# A nanobody against cell shape determination protein CcmA

Target, bacterial CcmA: MKLGARHPEVETVNPNDRMEGKGIQIGGSVGLAQDGVLRAEVKGDVRSSCKLVISKGSVVSGVVQARDIRLEGEVEGGVEGSGQVWLVAGSRLRSRCVAASLRIEPGADFSGEIRVGE

Starting nanobody, numbered sequentially along the chain: QVQLVETGGGLVQAGGSLRLSCAASGSTSSIYSMGWFRQAPGKEREFVATIRWSDGSTYYADSVKGRFTISRDNGKNMVYLQMHSLKPEDTAIYYCAALVAIRGPSPSFKQYWGQGTQVTVSS

Modelled complex:
Amino acid sequence: MKLGARHPEVETVNPNDRMEGKGIQIGGSVGLAQDGVLRAEVKGDVRSSCKLVISKGSVVSGVVQARDIRLEGEVEGGVEGSGQVWLVAGSRLRSRCVAASLRIEPGADFSGEIRVGE
Amino acid sequence: QVQLVETGGGLVQAGGSLRLSCAASGSTSSIYSMGWFRQAPGKEREFVATIRWSDGSTYYADSVKGRFTISRDNGKNMVYLQMHSLKPEDTAIYYCAALVAIRGPSPSFKQYWGQGTQVTVSS
Repeated sequence: MKLGARHPEVETVNPNDRMEGKGIQIGGSVGLAQDGVLRAEVKGDVRSSCKLVISKGSVVSGVVQARDIRLEGEVEGGVEGSGQVWLVAGSRLRSRCVAASLRIEPGADFSGEIRVGE
Repeated sequence: QVQLVETGGGLVQAGGSLRLSCAASGSTSSIYSMGWFRQAPGKEREFVATIRWSDGSTYYADSVKGRFTISRDNGKNMVYLQMHSLKPEDTAIYYCAALVAIRGPSPSFKQYWGQGTQVTVSS
């Protein structure tokens, strides 16, 4: 099961664009039981027991918790991976990063609390 | 391998000031950031402040903003925590931490910790 918008909002930046993932806003927390890709703005936390990709353009206001996290977008509350956290170029995280292992690409904008390997 | 040694802890009255120092030694050419954490008895270790090595940008926990200043000494791999307006709630063991890039086929980072220095703020 993929992380999805529960109530796709009608939002268009371009009249020709379909709303799949663009402009979708989710209030509250979201949970996933399998690997997933988030393409949305979430006003809450995101939890997964598996691998989670926070895609480019996505914004999570709360905490993202998963086994492995690939961050391409923005997280405001923090990122907590029980395995690997990968901060991809262009991503933004200015809060907390907890990971068993951490990768930071050049061009990722990270500043904040770090706990790695614990 | 990176070793971190904290100094400057001690006993100080509320409202007072104290400066902590942390020296990093060993394989220090790949430090990404250095910072401070603290742990009061019976509590989890909490973040205090960090400074990013590439551009000197700083980040503070809300509880210390305006009272604590983190800084670094260029060329000596030293980081400092200047603490002003100390409160009894600041009483803790203060730990220096460093995040260091580990060279290899897959870039990764490892975090190193000092042994800590006690700060006690009396009323």

All structures and effects on binding described here were computed, not measured.

## CDR3 and CDR1 at the target's strands

The first mutant, Leu99Pro with Ser106Gln, was predicted to lose on affinity against the starting design. In the binder's CDR3, Leu99 had rested on target Ile114, and Ser106 had hydrogen-bonded to target Arg103. The mutant could not be placed reliably. Proline may have distorted the loop, but neither change was tested alone.

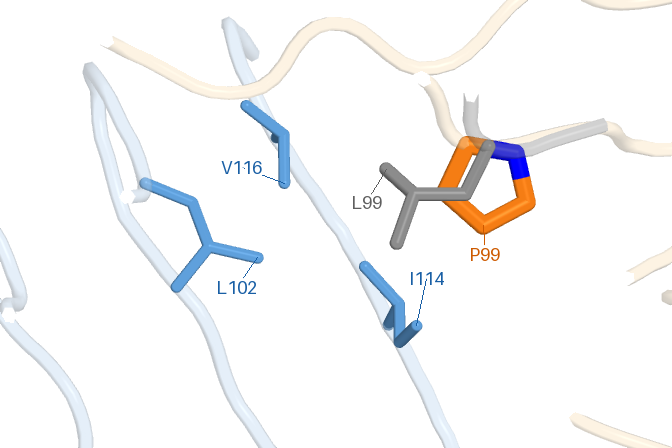
Leu99Pro overlaid on the earlier pose, with the old side chain gray, the new one orange, and target Leu102, Ile114 and Val116 blue. Dashes in these pictures mark polar contacts in a single prediction; only those that persist from model to model count as bonds in the text.

With Tyr32Arg and Leu99Val, modelled engagement faded relative to the starting design. Tyr32, in CDR1, had lain against target Ile104 and Phe110 and hydrogen-bonded to the Phe110 backbone. No dependable pose emerged, and either a charge beside these nonpolar residues or valine's shorter reach could have been responsible.

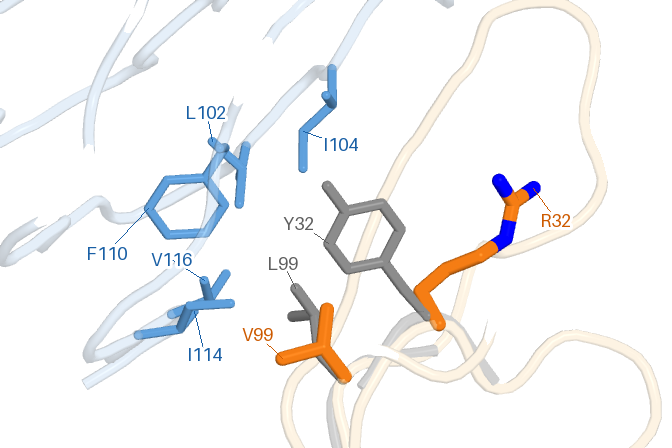
Tyr32Arg and Leu99Val overlaid on the earlier pose, near target Ile104, Phe110 and Ile114.

Tyr32Trp alone was predicted to make the nanobody bind worse, and its placement became uncertain. Tryptophan is aromatic too, but its larger ring probably could not reproduce tyrosine's fit and hydrogen bond.

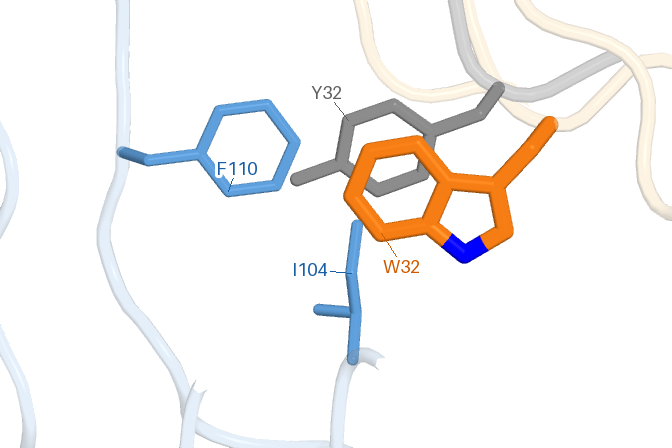
Tyr32Trp beside target Ile104 and Phe110.

Against the running best, still the starting design, Tyr32Gln lost on predicted affinity. Its contacts were unresolved. Glutamine can donate a hydrogen bond, but it offered no ring to cover target Ile104 and Phe110, which may explain the loss.

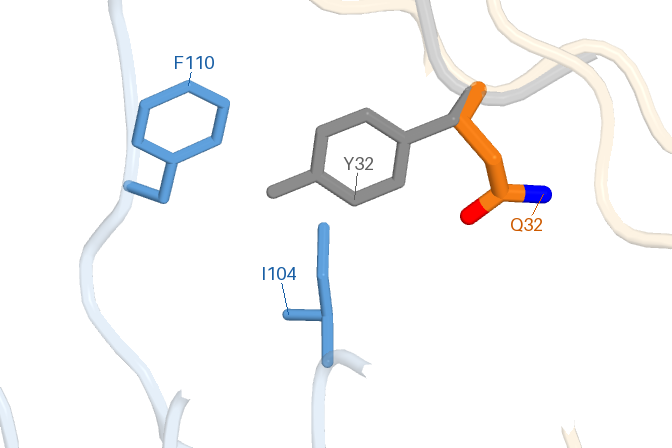
Tyr32Gln overlaid on the earlier pose, with target Ile104 and Phe110.

## CDR3 around target Leu102 and Arg103

With Ala101Arg and Ser108Glu, predicted engagement intensified greatly, and both changes were carried forward in the new running best. Binder Ser108 had only grazed target Leu102, whereas Glu108 lay against target Arg103 and formed a salt bridge with it. Binder position 101 had no consistent target contact before or after.

The neighbouring contacts also shifted. Binder Pro107 gained packing and a backbone-to-backbone hydrogen bond with target Ile104, while binder Phe109 stopped packing against target Leu102 and Arg103. The gain could have reflected the charge pair or a reseated loop, and it could not be assigned to either change alone.

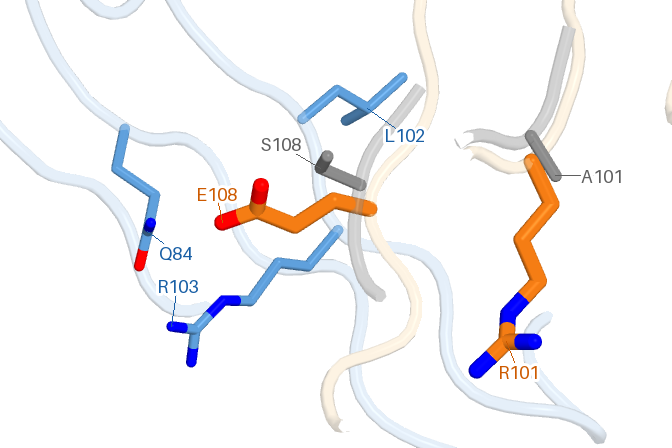
Ala101Arg and Ser108Glu with target Gln84, Leu102 and Arg103.

Leu99Ile was predicted to make this running best bind far worse. Leu99 had by now been touching both Leu102 and Ile114 of the target, and the mutant found no convincing pose. Isoleucine has the same size but branches closer to the backbone, which suggested that shape mattered here as well as hydrophobicity.

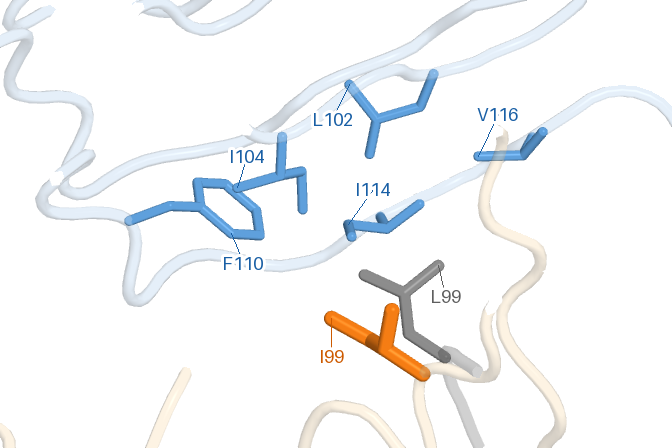
Leu99Ile among target Leu102, Ile104, Phe110, Ile114 and Val116.

Against the running best, Glu108Arg with Gln111Tyr lost heavily on computed affinity and had no reliable placement. The first change replaced the acidic partner of target Arg103 with a like charge. The second removed an amide that had hydrogen-bonded to the backbone of target Ile114 and Val116. Either could have been costly.

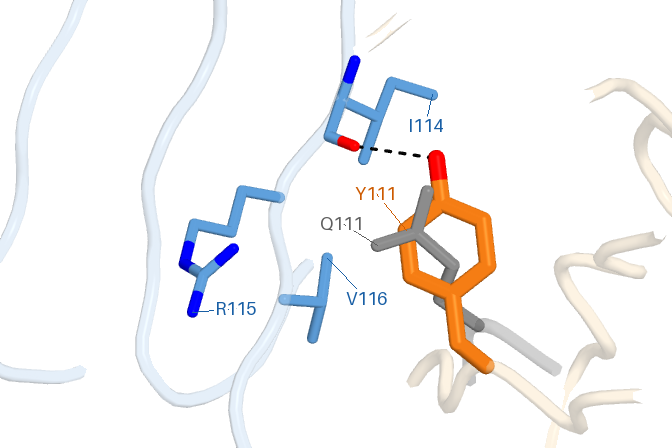
Gln111Tyr beside target Ile114, Arg115 and Val116.

The Glu108Asn mutant's modelled engagement remained about steady, and the running best kept Glu108. Asn108 lost the salt bridge and only brushed target Leu102 and Arg103. Elsewhere, binder Arg52 gained packing against target Phe110, while binder Phe47 and Tyr59 lost theirs against target Gly112 and Arg94, respectively. The tie suggested that the salt bridge was dispensable and did not by itself explain the earlier gain.

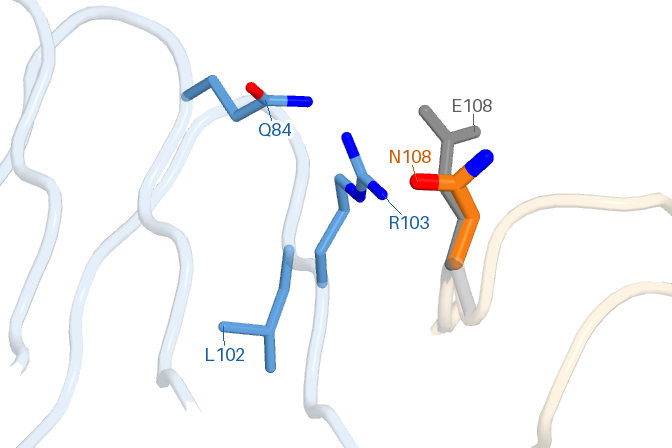
Glu108Asn with target Gln84, Leu102 and Arg103.

## The loops around target Ile104, Phe110 and Ile114

Tyr32Phe was predicted to make the nanobody bind far worse than the running best, and left its position unresolved. The ring remained, but the hydroxyl was gone. This pointed to the hydrogen bond with the target's Phe110 backbone as an important part of tyrosine's role.

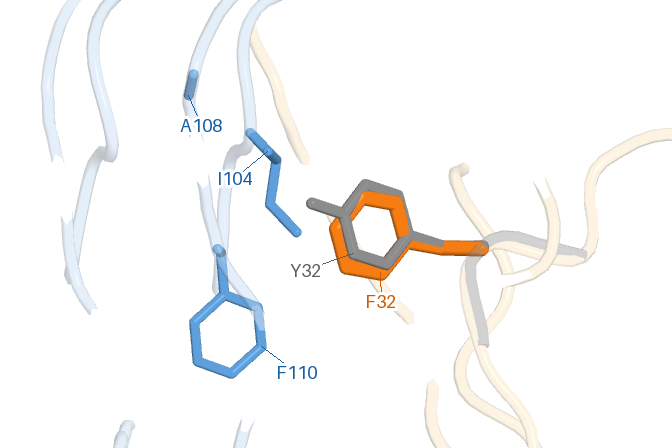
Tyr32Phe overlaid on the earlier pose, near target Ile104, Ala108 and Phe110.

Against the running best, Arg52Tyr with Pro107Leu lost by a wide margin on predicted affinity. Arg52, in CDR2, had formed a salt bridge with target Asp109 and a hydrogen bond to the Phe110 backbone. Binder Pro107 had paired its backbone with target Ile104 and leaned on Ile104 and Glu105. No trustworthy pose remained, and the loss of arginine's charge could not be separated from the loss of proline's rigidity.

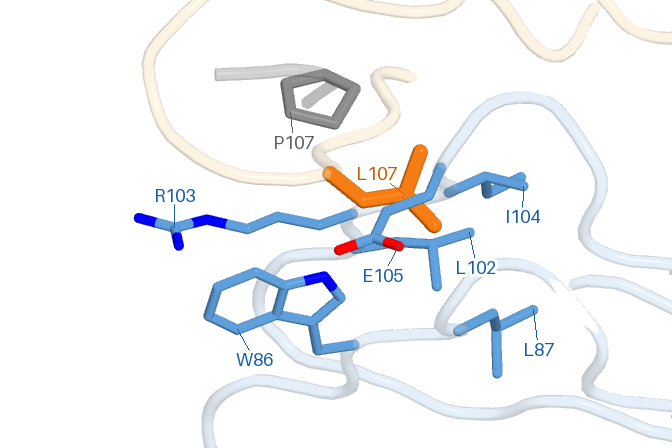
Pro107Leu overlaid on the earlier pose, near target Leu102, Arg103, Ile104 and Glu105.

With Arg52Ile alone, computed engagement faded sharply, and the binder could not be positioned with confidence. Isoleucine could supply neither the salt bridge nor the hydrogen bond. Those interactions apparently outweighed any cost of holding Arg52 near the like charge of target Arg94.

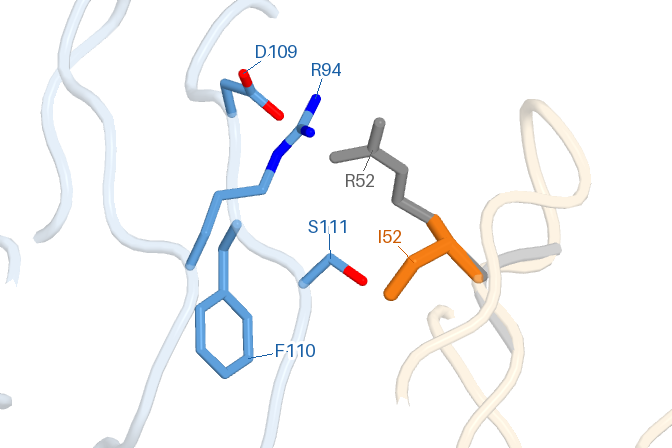
Arg52Ile overlaid on the earlier pose, with target Arg94, Asp109, Phe110 and Ser111.

Tyr32Glu was predicted to make binding far worse, with no clear pose. A charged carboxylate cannot donate tyrosine's hydrogen bond, and it would probably be costly to bury against target Ile104 and Phe110.

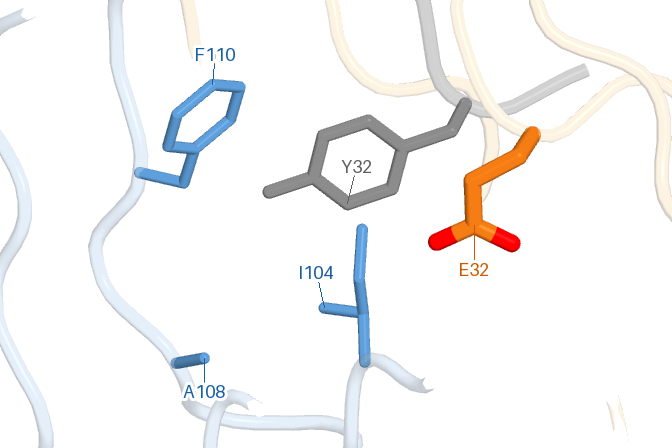
Tyr32Glu beside target Ile104, Ala108 and Phe110.

Against the running best, Leu99Phe lost heavily on modelled affinity. Its new contacts could not be established, but the rigid ring may have been too bulky for leucine's place against target Leu102 and Ile114. As with isoleucine, being nonpolar was not enough.

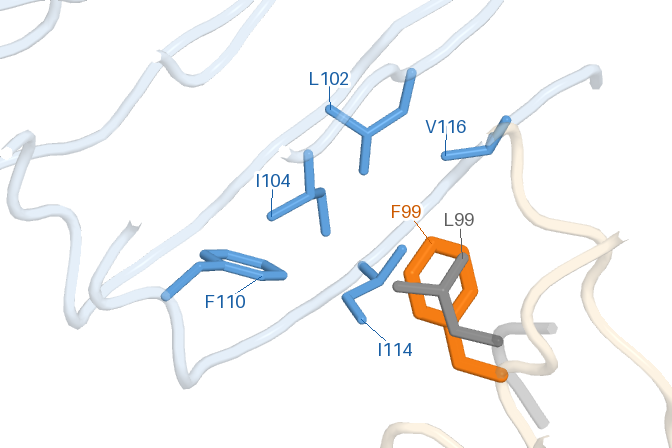
Leu99Phe among target Leu102, Ile104, Phe110, Ile114 and Val116.

## CDR2 and CDR1 near target Arg94, Phe110 and Ser111

The Ser57Asp mutant's predicted engagement intensified, and it became the running best. Ser57, in CDR2, had made only glancing contact with target Ser111. Asp57 hydrogen-bonded to that serine and formed a salt bridge with target Arg94. The acid plausibly suited a spot where target Arg94 and binder Arg52 brought positive charges close together.

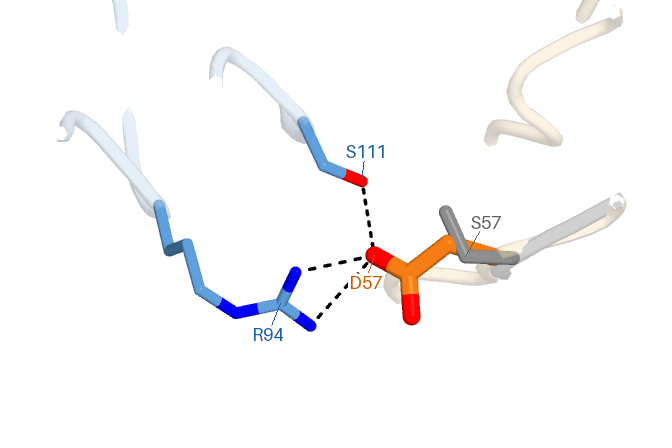
Ser57Asp with target Arg94 and Ser111.

Tyr32Leu was predicted to make this new running best bind far worse, and yielded no credible placement. Leucine offered a nonpolar surface to target Ile104 and Phe110, but probably fell short because it lacked both the flat ring and the hydroxyl.

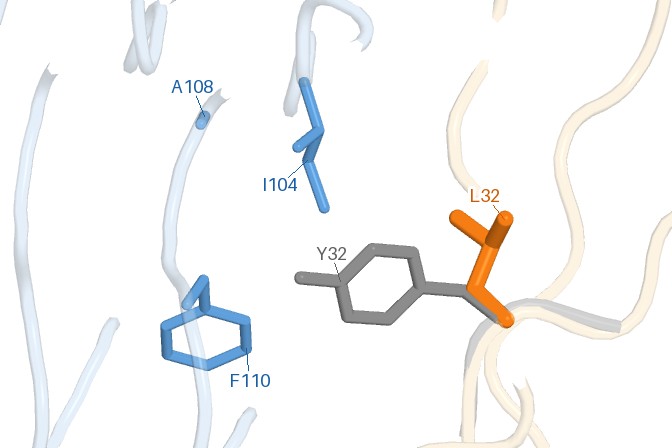
Tyr32Leu overlaid on the earlier pose, near target Ile104, Ala108 and Phe110.

Against the running best, Asp57Arg lost on predicted affinity. Arg57 still lay against target Arg94 and Ser111, but the hydrogen bond disappeared and the salt bridge gave way to adjacent like charges. Contact alone apparently could not replace those polar interactions, and Asp57 stayed.

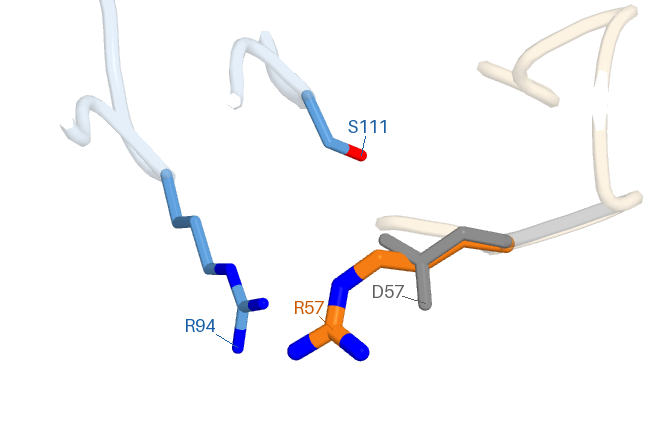
Asp57Arg with target Arg94 and Ser111.

## The whole interface

The best design overall carried Ser57Asp, Ala101Arg and Ser108Glu. It was predicted to bind far better than the start, and its interface was modelled with confidence.

Final nanobody: QVQLVETGGGLVQAGGSLRLSCAASGSTSSIYSMGWFRQAPGKEREFVATIRWSDGDTYYADSVKGRFTISRDNGKNMVYLQMHSLKPEDTAIYYCAALVRIRGPSPEFKQYWGQGTQVTVSS

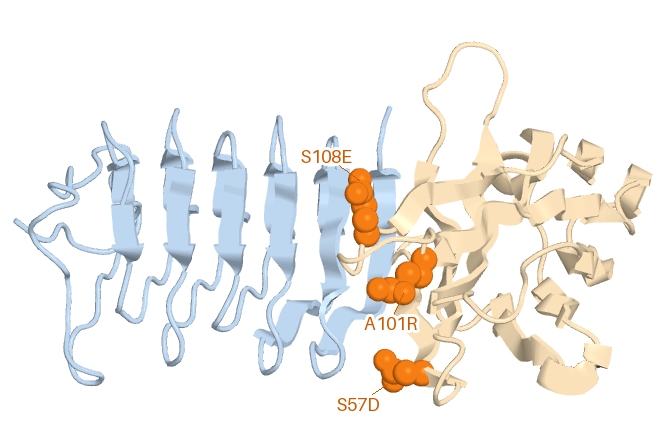
The final complex, with the target pale blue, the binder pale orange, and the Ser57Asp, Ala101Arg and Ser108Glu side chains as orange spheres.

The predictions favored a binder that covered the nonpolar side chains of the target's strands while hydrogen-bonding to their backbone. Binder position 32 called for tyrosine, apparently for both ring and hydroxyl, against target Ile104 and Phe110. Position 99 called for leucine's particular shape against target Leu102 and Ile114. In CDR2, the favored charges complemented the target's: Arg52 facing target Asp109, and Asp57 facing target Arg94.

Binder Pro107, Phe109 and Gln111 hydrogen-bonded to the target's backbone, and framework Phe37, Arg45 and Phe47 met the stretch from target Gly112 to Arg115. None was changed alone, so the case for keeping them rested mainly on their modelled contacts. Arg101 and Glu108 were favored as a pair, although neither was among the final design's main contacts and asparagine served about as well at 108.

The predictions argued against replacing Tyr32 or Leu99, even with close relatives, against a nonpolar side chain in place of Arg52, and against a positive charge at binder position 57.